Student: The target is a Lar family restriction alleviation protein from Bacillota: MIYCPFCDGQGVINKATIKGTEVILYICDERDTVWKDTDITEDNCDNFESVMNTLGRKALWSELTDVERL

The starting antibody Fv, numbered sequentially along each chain, is: VH: QVQLVQSGAEVKKPGASVKVSCKGSGYTLTDYFIHWVRQAPGQRLEWIGEIIPYNGKTKYNQKFKGRVTLTVDISASTAYMELSSLRSEDTAVYYCARVEHEGFQLFAIWGQGTLVTVSS VL: DVVMTQSPLSLPVTPGEPASISCRSSQSLLSNYGVNFLNWYLQKPGQSPQLLIYGASKRASGVPDRFSGSGSGTDFTLKISRVEAEDVGVYYCMQHTVDSRTFGQGTKVEIK

Predicted starting complex, target first:
Amino acid sequence: MIYCPFCDGQGVINKATIKGTEVILYICDERDTVWKDTDITEDNCDNFESVMNTLGRKALWSELTDVERL
Amino acid sequence: QVQLVQSGAEVKKPGASVKVSCKGSGYTLTDYFIHWVRQAPGQRLEWIGEIIPYNGKTKYNQKFKGRVTLTVDISASTAYMELSSLRSEDTAVYYCARVEHEGFQLFAIWGQGTLVTVSS
Amino acid sequence: DVVMTQSPLSLPVTPGEPASISCRSSQSLLSNYGVNFLNWYLQKPGQSPQLLIYGASKRASGVPDRFSGSGSGTDFTLKISRVEAEDVGVYYCMQHTVDSRTFGQGTKVEIK
């Protein structure tokens, strides 16, 4: 398991695909924090709502598919 | 069939406000973002802003300096753009446009446009 | 504050011949997620714009395969392999990076 650096060991990182696209996000299941790959640090994250809205998508987990806990 | 149908042409005097409507049909309004774009005669397209109907959040082009307000009426399946303190250079055709979820298709579906003429 | 520059601004074409339109951005449009935030639109005379290409290279639904997009980062190209009479109009590129959307000046394609 890969753990979210912001959640004191509580959040687990999930790999997910944005529905209808080839874009993969790595996302914390306890916070609205995402990463572009498995190099997960406090300094290289994005906000899920910001990323999804810039891509014209709602910031909802229902917009994700192939969700896999890492 | 998905459609965006806009309100009719408007003639306004400088200093007035205009409110253009954009009625969506054939889909659920809250599932998709709505953008507004305008085109002055002989000019390029210009983005005005976006609204996220399911939560009401908006983002605006700073060039409008707070003169634009985007709203939605979910029960009427209608988005609105209000532009205040009108100037002659605001004369343009105003479009609403919807995103599409396959890929990142911003402005995939467009309304027919609304001509707003600002003249003294 | 991303500036989009198209060339040429006017493109007279002979039917059946290829056409090529260039679009350059003042900064890279390649996102951290491997997607170029670059779309192409066609506005036919008297009509609303229509989406042709998204993600720099992907055709929107219903767009004929004679239209293709290429490029990445700052330099992008729209090509029409064989221009038809129905392809006349103004072509725009648009960038959609975080917090902004800006269009190029437009390229007017007309039959000579």

Tutor: All structures and binding effects here are computed predictions, not measurements.

Student: With H: and L: marking the antibody's heavy and light chains, and target residues unprefixed, what does L:Phe37 to Lys do?

Tutor: The phenylalanine rests against the target's Thr54 and Leu55. This design scores below the start and has no reliable bound pose. A positive charge probably sits poorly beside the nonpolar Leu55.

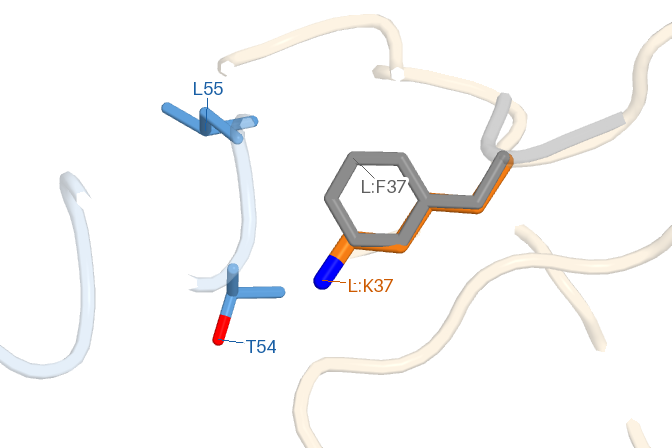
L:Phe37 to Lys is overlaid on the starting pose by Thr54 and Leu55, with the old side chain gray, the new orange and target residues blue. Throughout, dashed lines are the polar contacts of just the one model drawn; some don't hold up in repeat predictions, and the text doesn't count them.

Student: What about L:Tyr33 to Arg?

Tutor: The tyrosine contacts Val23, Leu25, Lys36 and Val51, and hydrogen bonds to Asp46. Arginine is predicted to be damaging, leaving the pose uncertain. It may fit the nonpolar patch badly and repel Lys36.

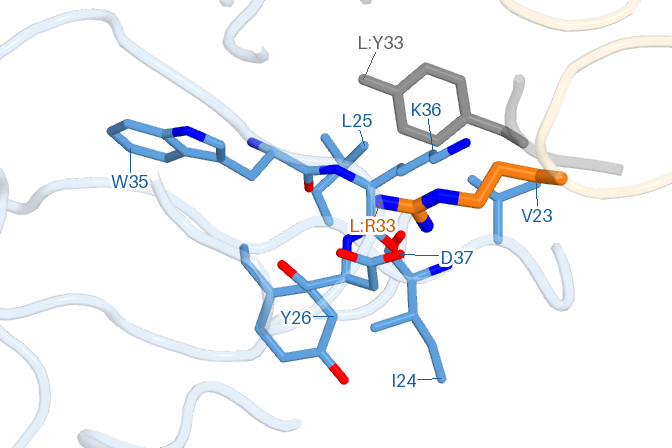
L:Tyr33 to Arg is overlaid on the starting pose near Val23, Leu25 and Lys36.

Student: And H:Phe33 to Trp?

Tutor: This ring lies against Asn53, Gly56, Arg57 and Lys58. Tryptophan is inferior by the score, and no dependable complex emerges. Its larger ring may not fit there.

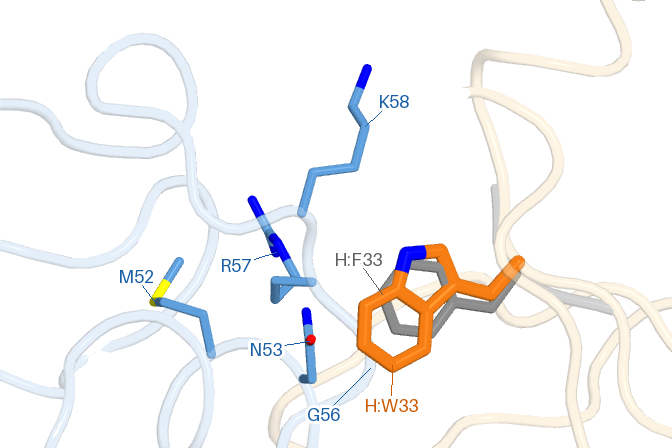
H:Phe33 to Trp appears on the starting pose with Asn53, Gly56, Arg57 and Lys58.

Student: How does H:Lys57 to Ala fare?

Tutor: The lysine forms a salt bridge with Glu49. Alanine scores below it, with no clear placement on the target, plausibly because the charge pair is gone.

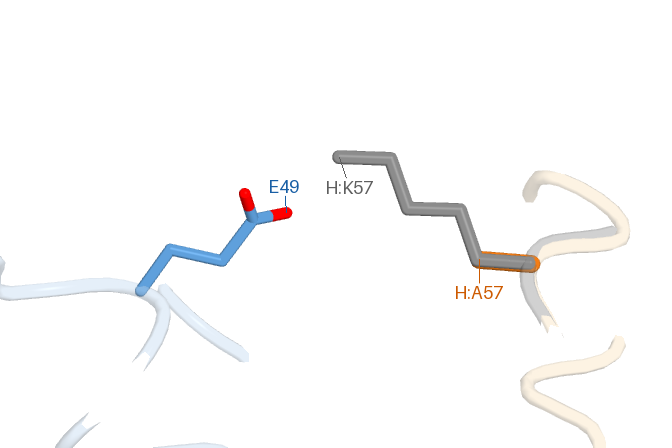
H:Lys57 to Ala is drawn on the starting pose beside Glu49.

Student: What happens with L:Tyr33 to Asn?

Tutor: This again replaces the tyrosine that spans the nonpolar patch and bonds to Asp46. The design is inferior by the score, and its pose is unresolved. Asparagine can hydrogen bond, but probably lacks the ring's reach and surface.

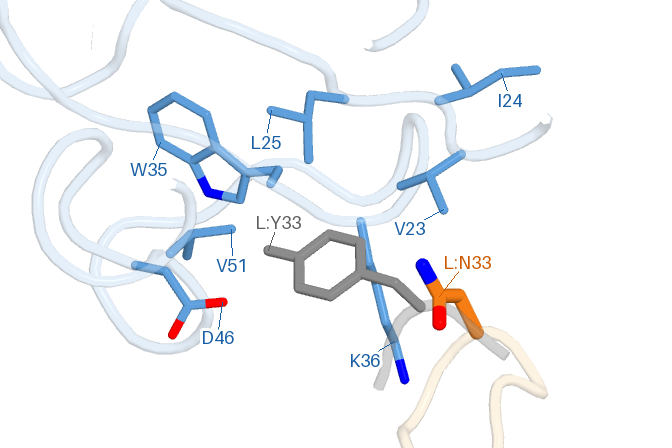
L:Tyr33 to Asn is overlaid on the starting pose near Leu25, Asp46 and Val51.

Student: And H:Ile52 to Arg?

Tutor: The isoleucine only grazes Asn53. The substitution is predicted to be damaging, and the antibody cannot be placed reliably. So slight an original contact does not explain why.

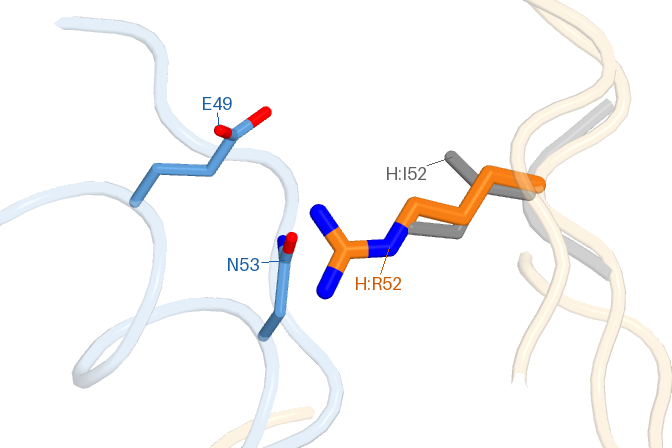
H:Ile52 to Arg appears on the starting pose with Glu49 and Asn53.

Student: What does H:Tyr54 to Gln do?

Tutor: The tyrosine leans on Lys58. This design scores below the start, without a trustworthy pose. A ring may cover the lysine's hydrocarbon stem better than flexible glutamine does.

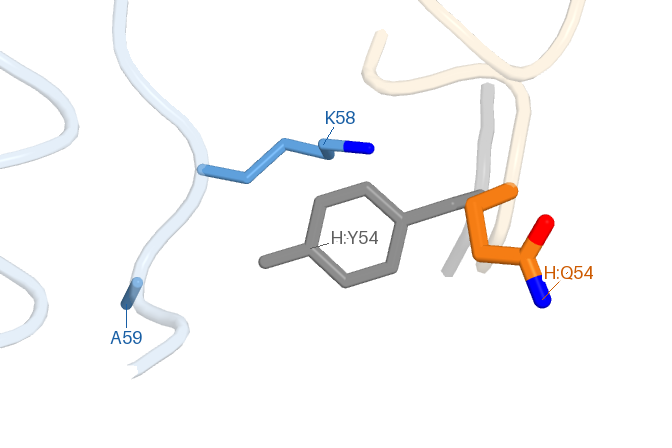
H:Tyr54 to Gln is drawn on the starting pose beside Lys58 and Ala59.

Student: What about H:His101 to Tyr together with L:Tyr33 to Glu?

Tutor: The histidine rests on Arg57 and hydrogen bonds to it through its own backbone, while L:Tyr33 bonds to Asp46. The pair is inferior by the score and gives no convincing pose, so the start remains the running best. Glutamate might repel Asp46, but neither substitution can be blamed alone.

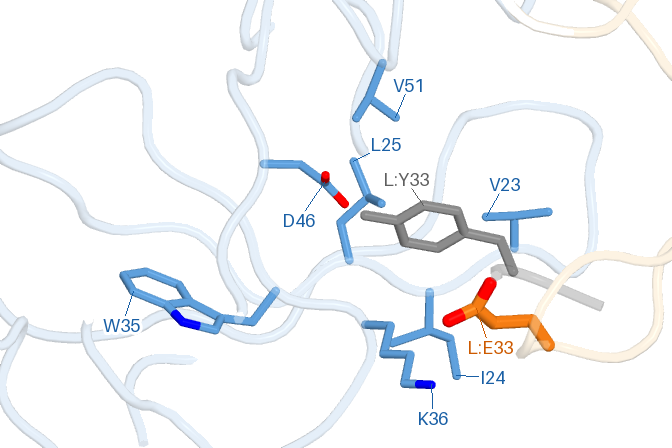
L:Tyr33 to Glu is overlaid on the starting pose near Leu25, Lys36 and Asp46.

Student: How does H:Val99 to Asp fare?

Tutor: The valine just brushes Gly56. This design scores far above the start and becomes the running best. Aspartate also only brushes Gly56, but the H:Gly103 backbone gains a hydrogen bond to Arg57, H:Leu106 meets Leu55, and L:Tyr33 settles against Asp46. H:Phe104 loses Thr21 and Val23. The negative charge may complement Arg57 and Lys58 or reshape the antibody loop, though its direct contact does not explain the gain.

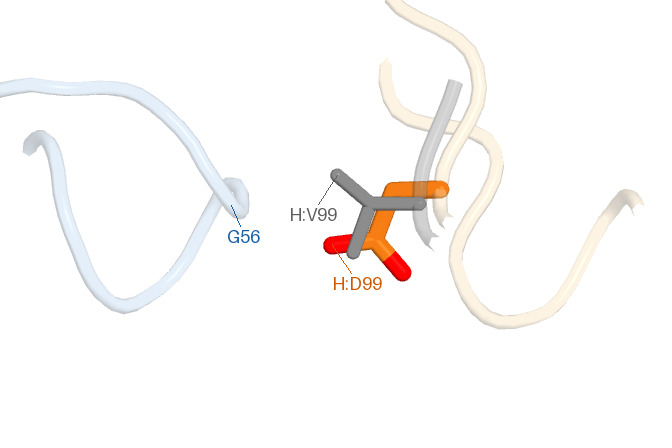
H:Val99 to Asp is shown beside Gly56.

Student: On that background, what does H:Phe33 to Met do?

Tutor: It replaces the ring lying against Asn53 and Gly56 through Lys58. Methionine is predicted to be severely damaging, with no reliable pose. Since tryptophan also scores lower, this site seems to need both phenylalanine's flatness and its size.

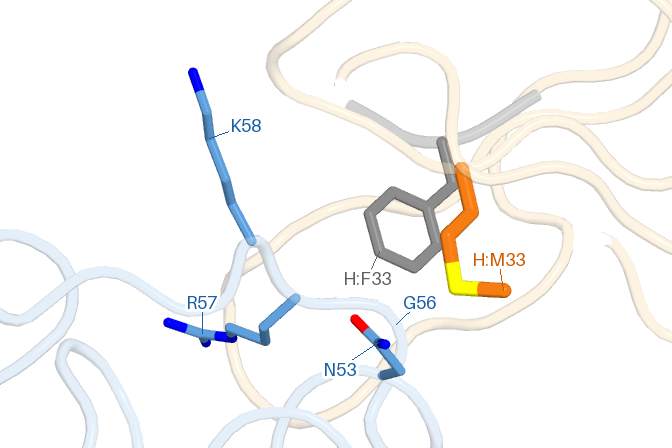
H:Phe33 to Met is shown with Asn53, Gly56, Arg57 and Lys58.

Student: And L:Asn32 to Tyr?

Tutor: The asparagine contacts Lys36. The design scores below the running best. Tyrosine keeps that contact and hydrogen bonds to Asp46, while H:Phe104 gains Ile18, Thr21 and Val23. However, H:Gly103 loses its bond to Arg57, H:Leu106 leaves Leu55, and L:Tyr33 leaves Trp35. The losses may outweigh the gains, but the contacts do not settle it.

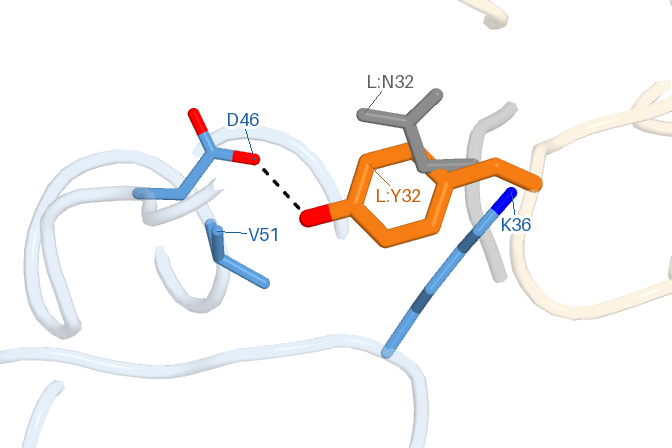
L:Asn32 to Tyr appears with Lys36, Asp46 and Val51.

Student: What happens with L:His96 to Phe?

Tutor: The histidine hydrogen bonds to the backbone of Thr54. Phenylalanine is superior by the score and is carried forward with H:Asp99. It touches Thr54 and Leu55 only lightly, but L:Arg101 now bonds to the Thr54 backbone, and H:Phe104 regains Thr21 and Val23. H:Gly103 loses its Arg57 bond, and L:Tyr33 its packing against Trp35 and Asp46. With arginine supplying the hydrogen bond, a nonpolar ring may suit the surroundings of Leu55 better.

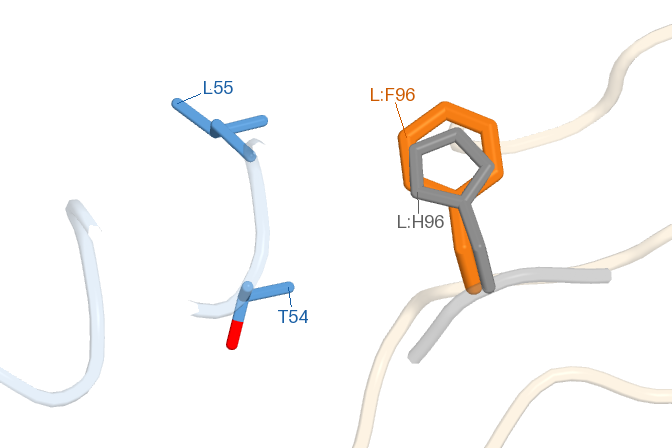
L:His96 to Phe is shown beside Thr54 and Leu55.

Student: What about H:Leu106 to Tyr?

Tutor: The leucine sits against Leu55. This design is far inferior by the score. Tyrosine finds no stable target contact, H:Phe33 loses Lys58, and L:Arg101 loses its bonds to the Asn53 and Thr54 backbone, although L:Tyr33 regains Trp35. The extra bulk probably disturbs how the antibody seats against that helix.

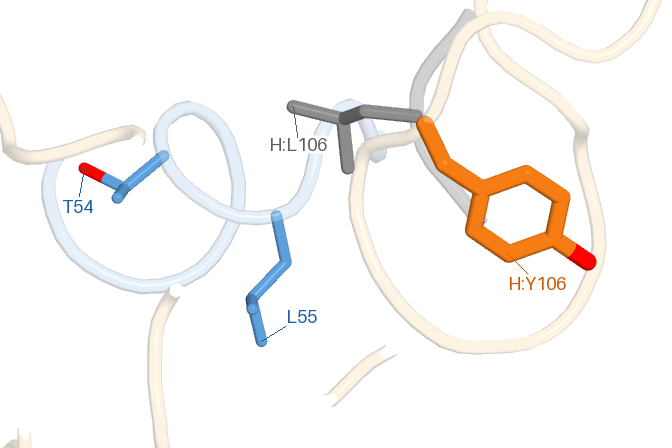
H:Leu106 to Tyr appears with Thr54 and Leu55.

Student: And H:Gly103 to Tyr?

Tutor: The glycine shares a backbone-to-backbone hydrogen bond with Gly20. The design scores far below the running best. Tyrosine keeps that bond and adds contact with Thr21, and L:Tyr33 reaches Trp35, but L:Arg101 loses its bond to the Asn53 backbone. Glycine may allow a loop shape that a large side chain strains.

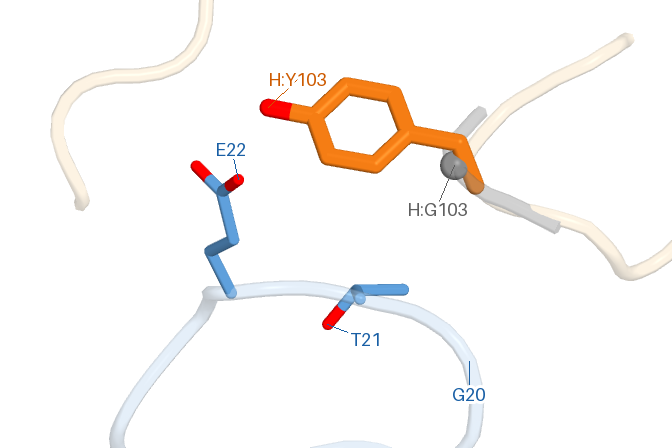
H:Gly103 to Tyr is shown with Gly20, Thr21 and Glu22.

Student: How do L:Phe37 to Thr and L:Phe96 to Tyr fare together?

Tutor: L:Phe37 rests on Thr54 and Leu55, which L:Phe96 only skims. The pair is predicted to be advantageous and becomes the running best. Threonine hardly reaches Leu55, while the new tyrosine packs against it. H:Phe104 gains Ile18, and L:Tyr33 trades Val23 for packing against Trp35 and Asp46. H:Leu106 loses Leu55, and L:Asn32 loosens from Lys36. The smaller residue may make room for the tyrosine, but neither substitution can be credited alone.

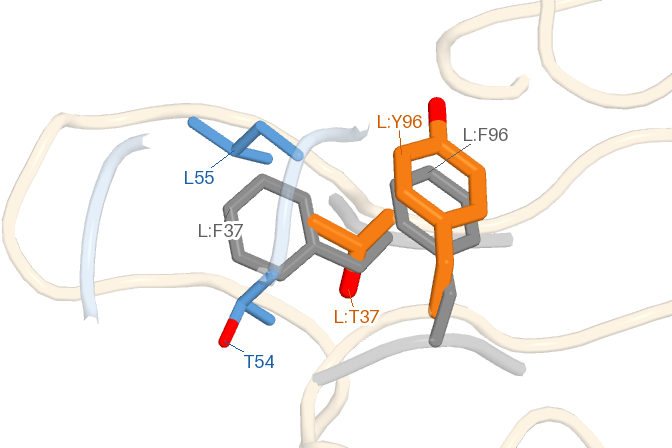
L:Phe37 to Thr and L:Phe96 to Tyr appear beside Thr54 and Leu55.

Student: What about L:Asn32 to Trp with L:Thr97 to His?

Tutor: The asparagine lightly touches Lys36 and Asp46, and the threonine grazes Thr54. Together the substitutions are predicted to be strongly damaging, and no dependable pose results. Either larger side chain could crowd the interface.

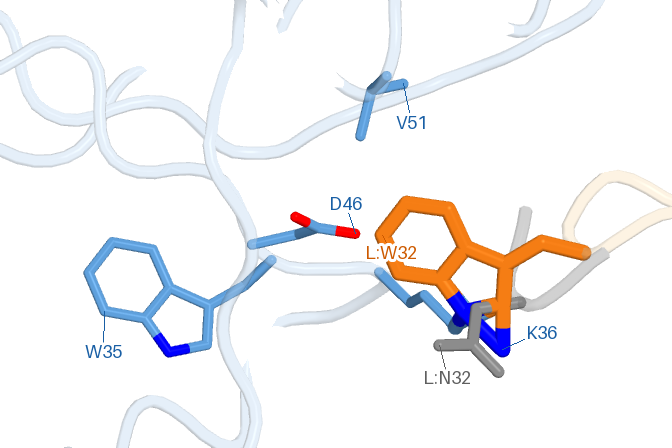
L:Asn32 to Trp is shown with Trp35, Lys36, Asp46 and Val51.

Student: Which design is best overall?

Tutor: The one carrying H:Val99 to Asp, L:Phe37 to Thr and L:His96 to Tyr. It scores far above the start and has a confidently predicted interface. Its sequence is: VH: QVQLVQSGAEVKKPGASVKVSCKGSGYTLTDYFIHWVRQAPGQRLEWIGEIIPYNGKTKYNQKFKGRVTLTVDISASTAYMELSSLRSEDTAVYYCARDEHEGFQLFAIWGQGTLVTVSS VL: DVVMTQSPLSLPVTPGEPASISCRSSQSLLSNYGVNTLNWYLQKPGQSPQLLIYGASKRASGVPDRFSGSGSGTDFTLKISRVEAEDVGVYYCMQYTVDSRTFGQGTKVEIK

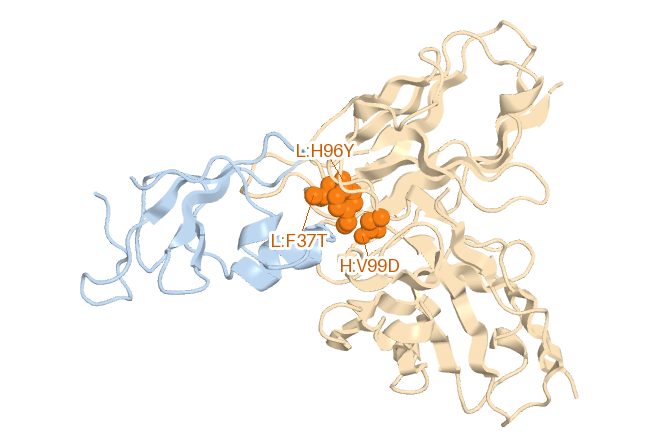
The whole final complex shows the target in pale blue and the antibody in pale orange, with side chains that differ from the start as orange spheres.

Student: What does this target want from a binder?

Tutor: The predictions favor well-fitted aromatic rings: H:Phe33 against Asn53 and Gly56 through Lys58, H:Tyr54 on Lys58 and Leu60, and L:Tyr33 across Leu25, Trp35, Lys36 and Val51, bonding to Asp46. H:Phe104 covers Ile18, Thr21, Val23, Leu55 and Arg57, while L:Tyr96, paired with the small L:Thr37, meets Leu55.

Around these rings, the modelled interface pairs H:Lys57 with Glu49 and H:Asp31 with Lys58. Hydrogen bonds link H:His101 to Arg57, H:Gly103 to Gly20, L:Asp99 to Thr54, and L:Arg101 to the backbone of Asn53 and Thr54. H:Asp99 is strongly favored despite scarcely touching the target.

The predictions argue against replacing H:Phe33, H:Tyr54, H:Lys57 or L:Tyr33, putting positive charge at H:52 or L:37, and placing bulky rings at H:103, H:106 or L:32.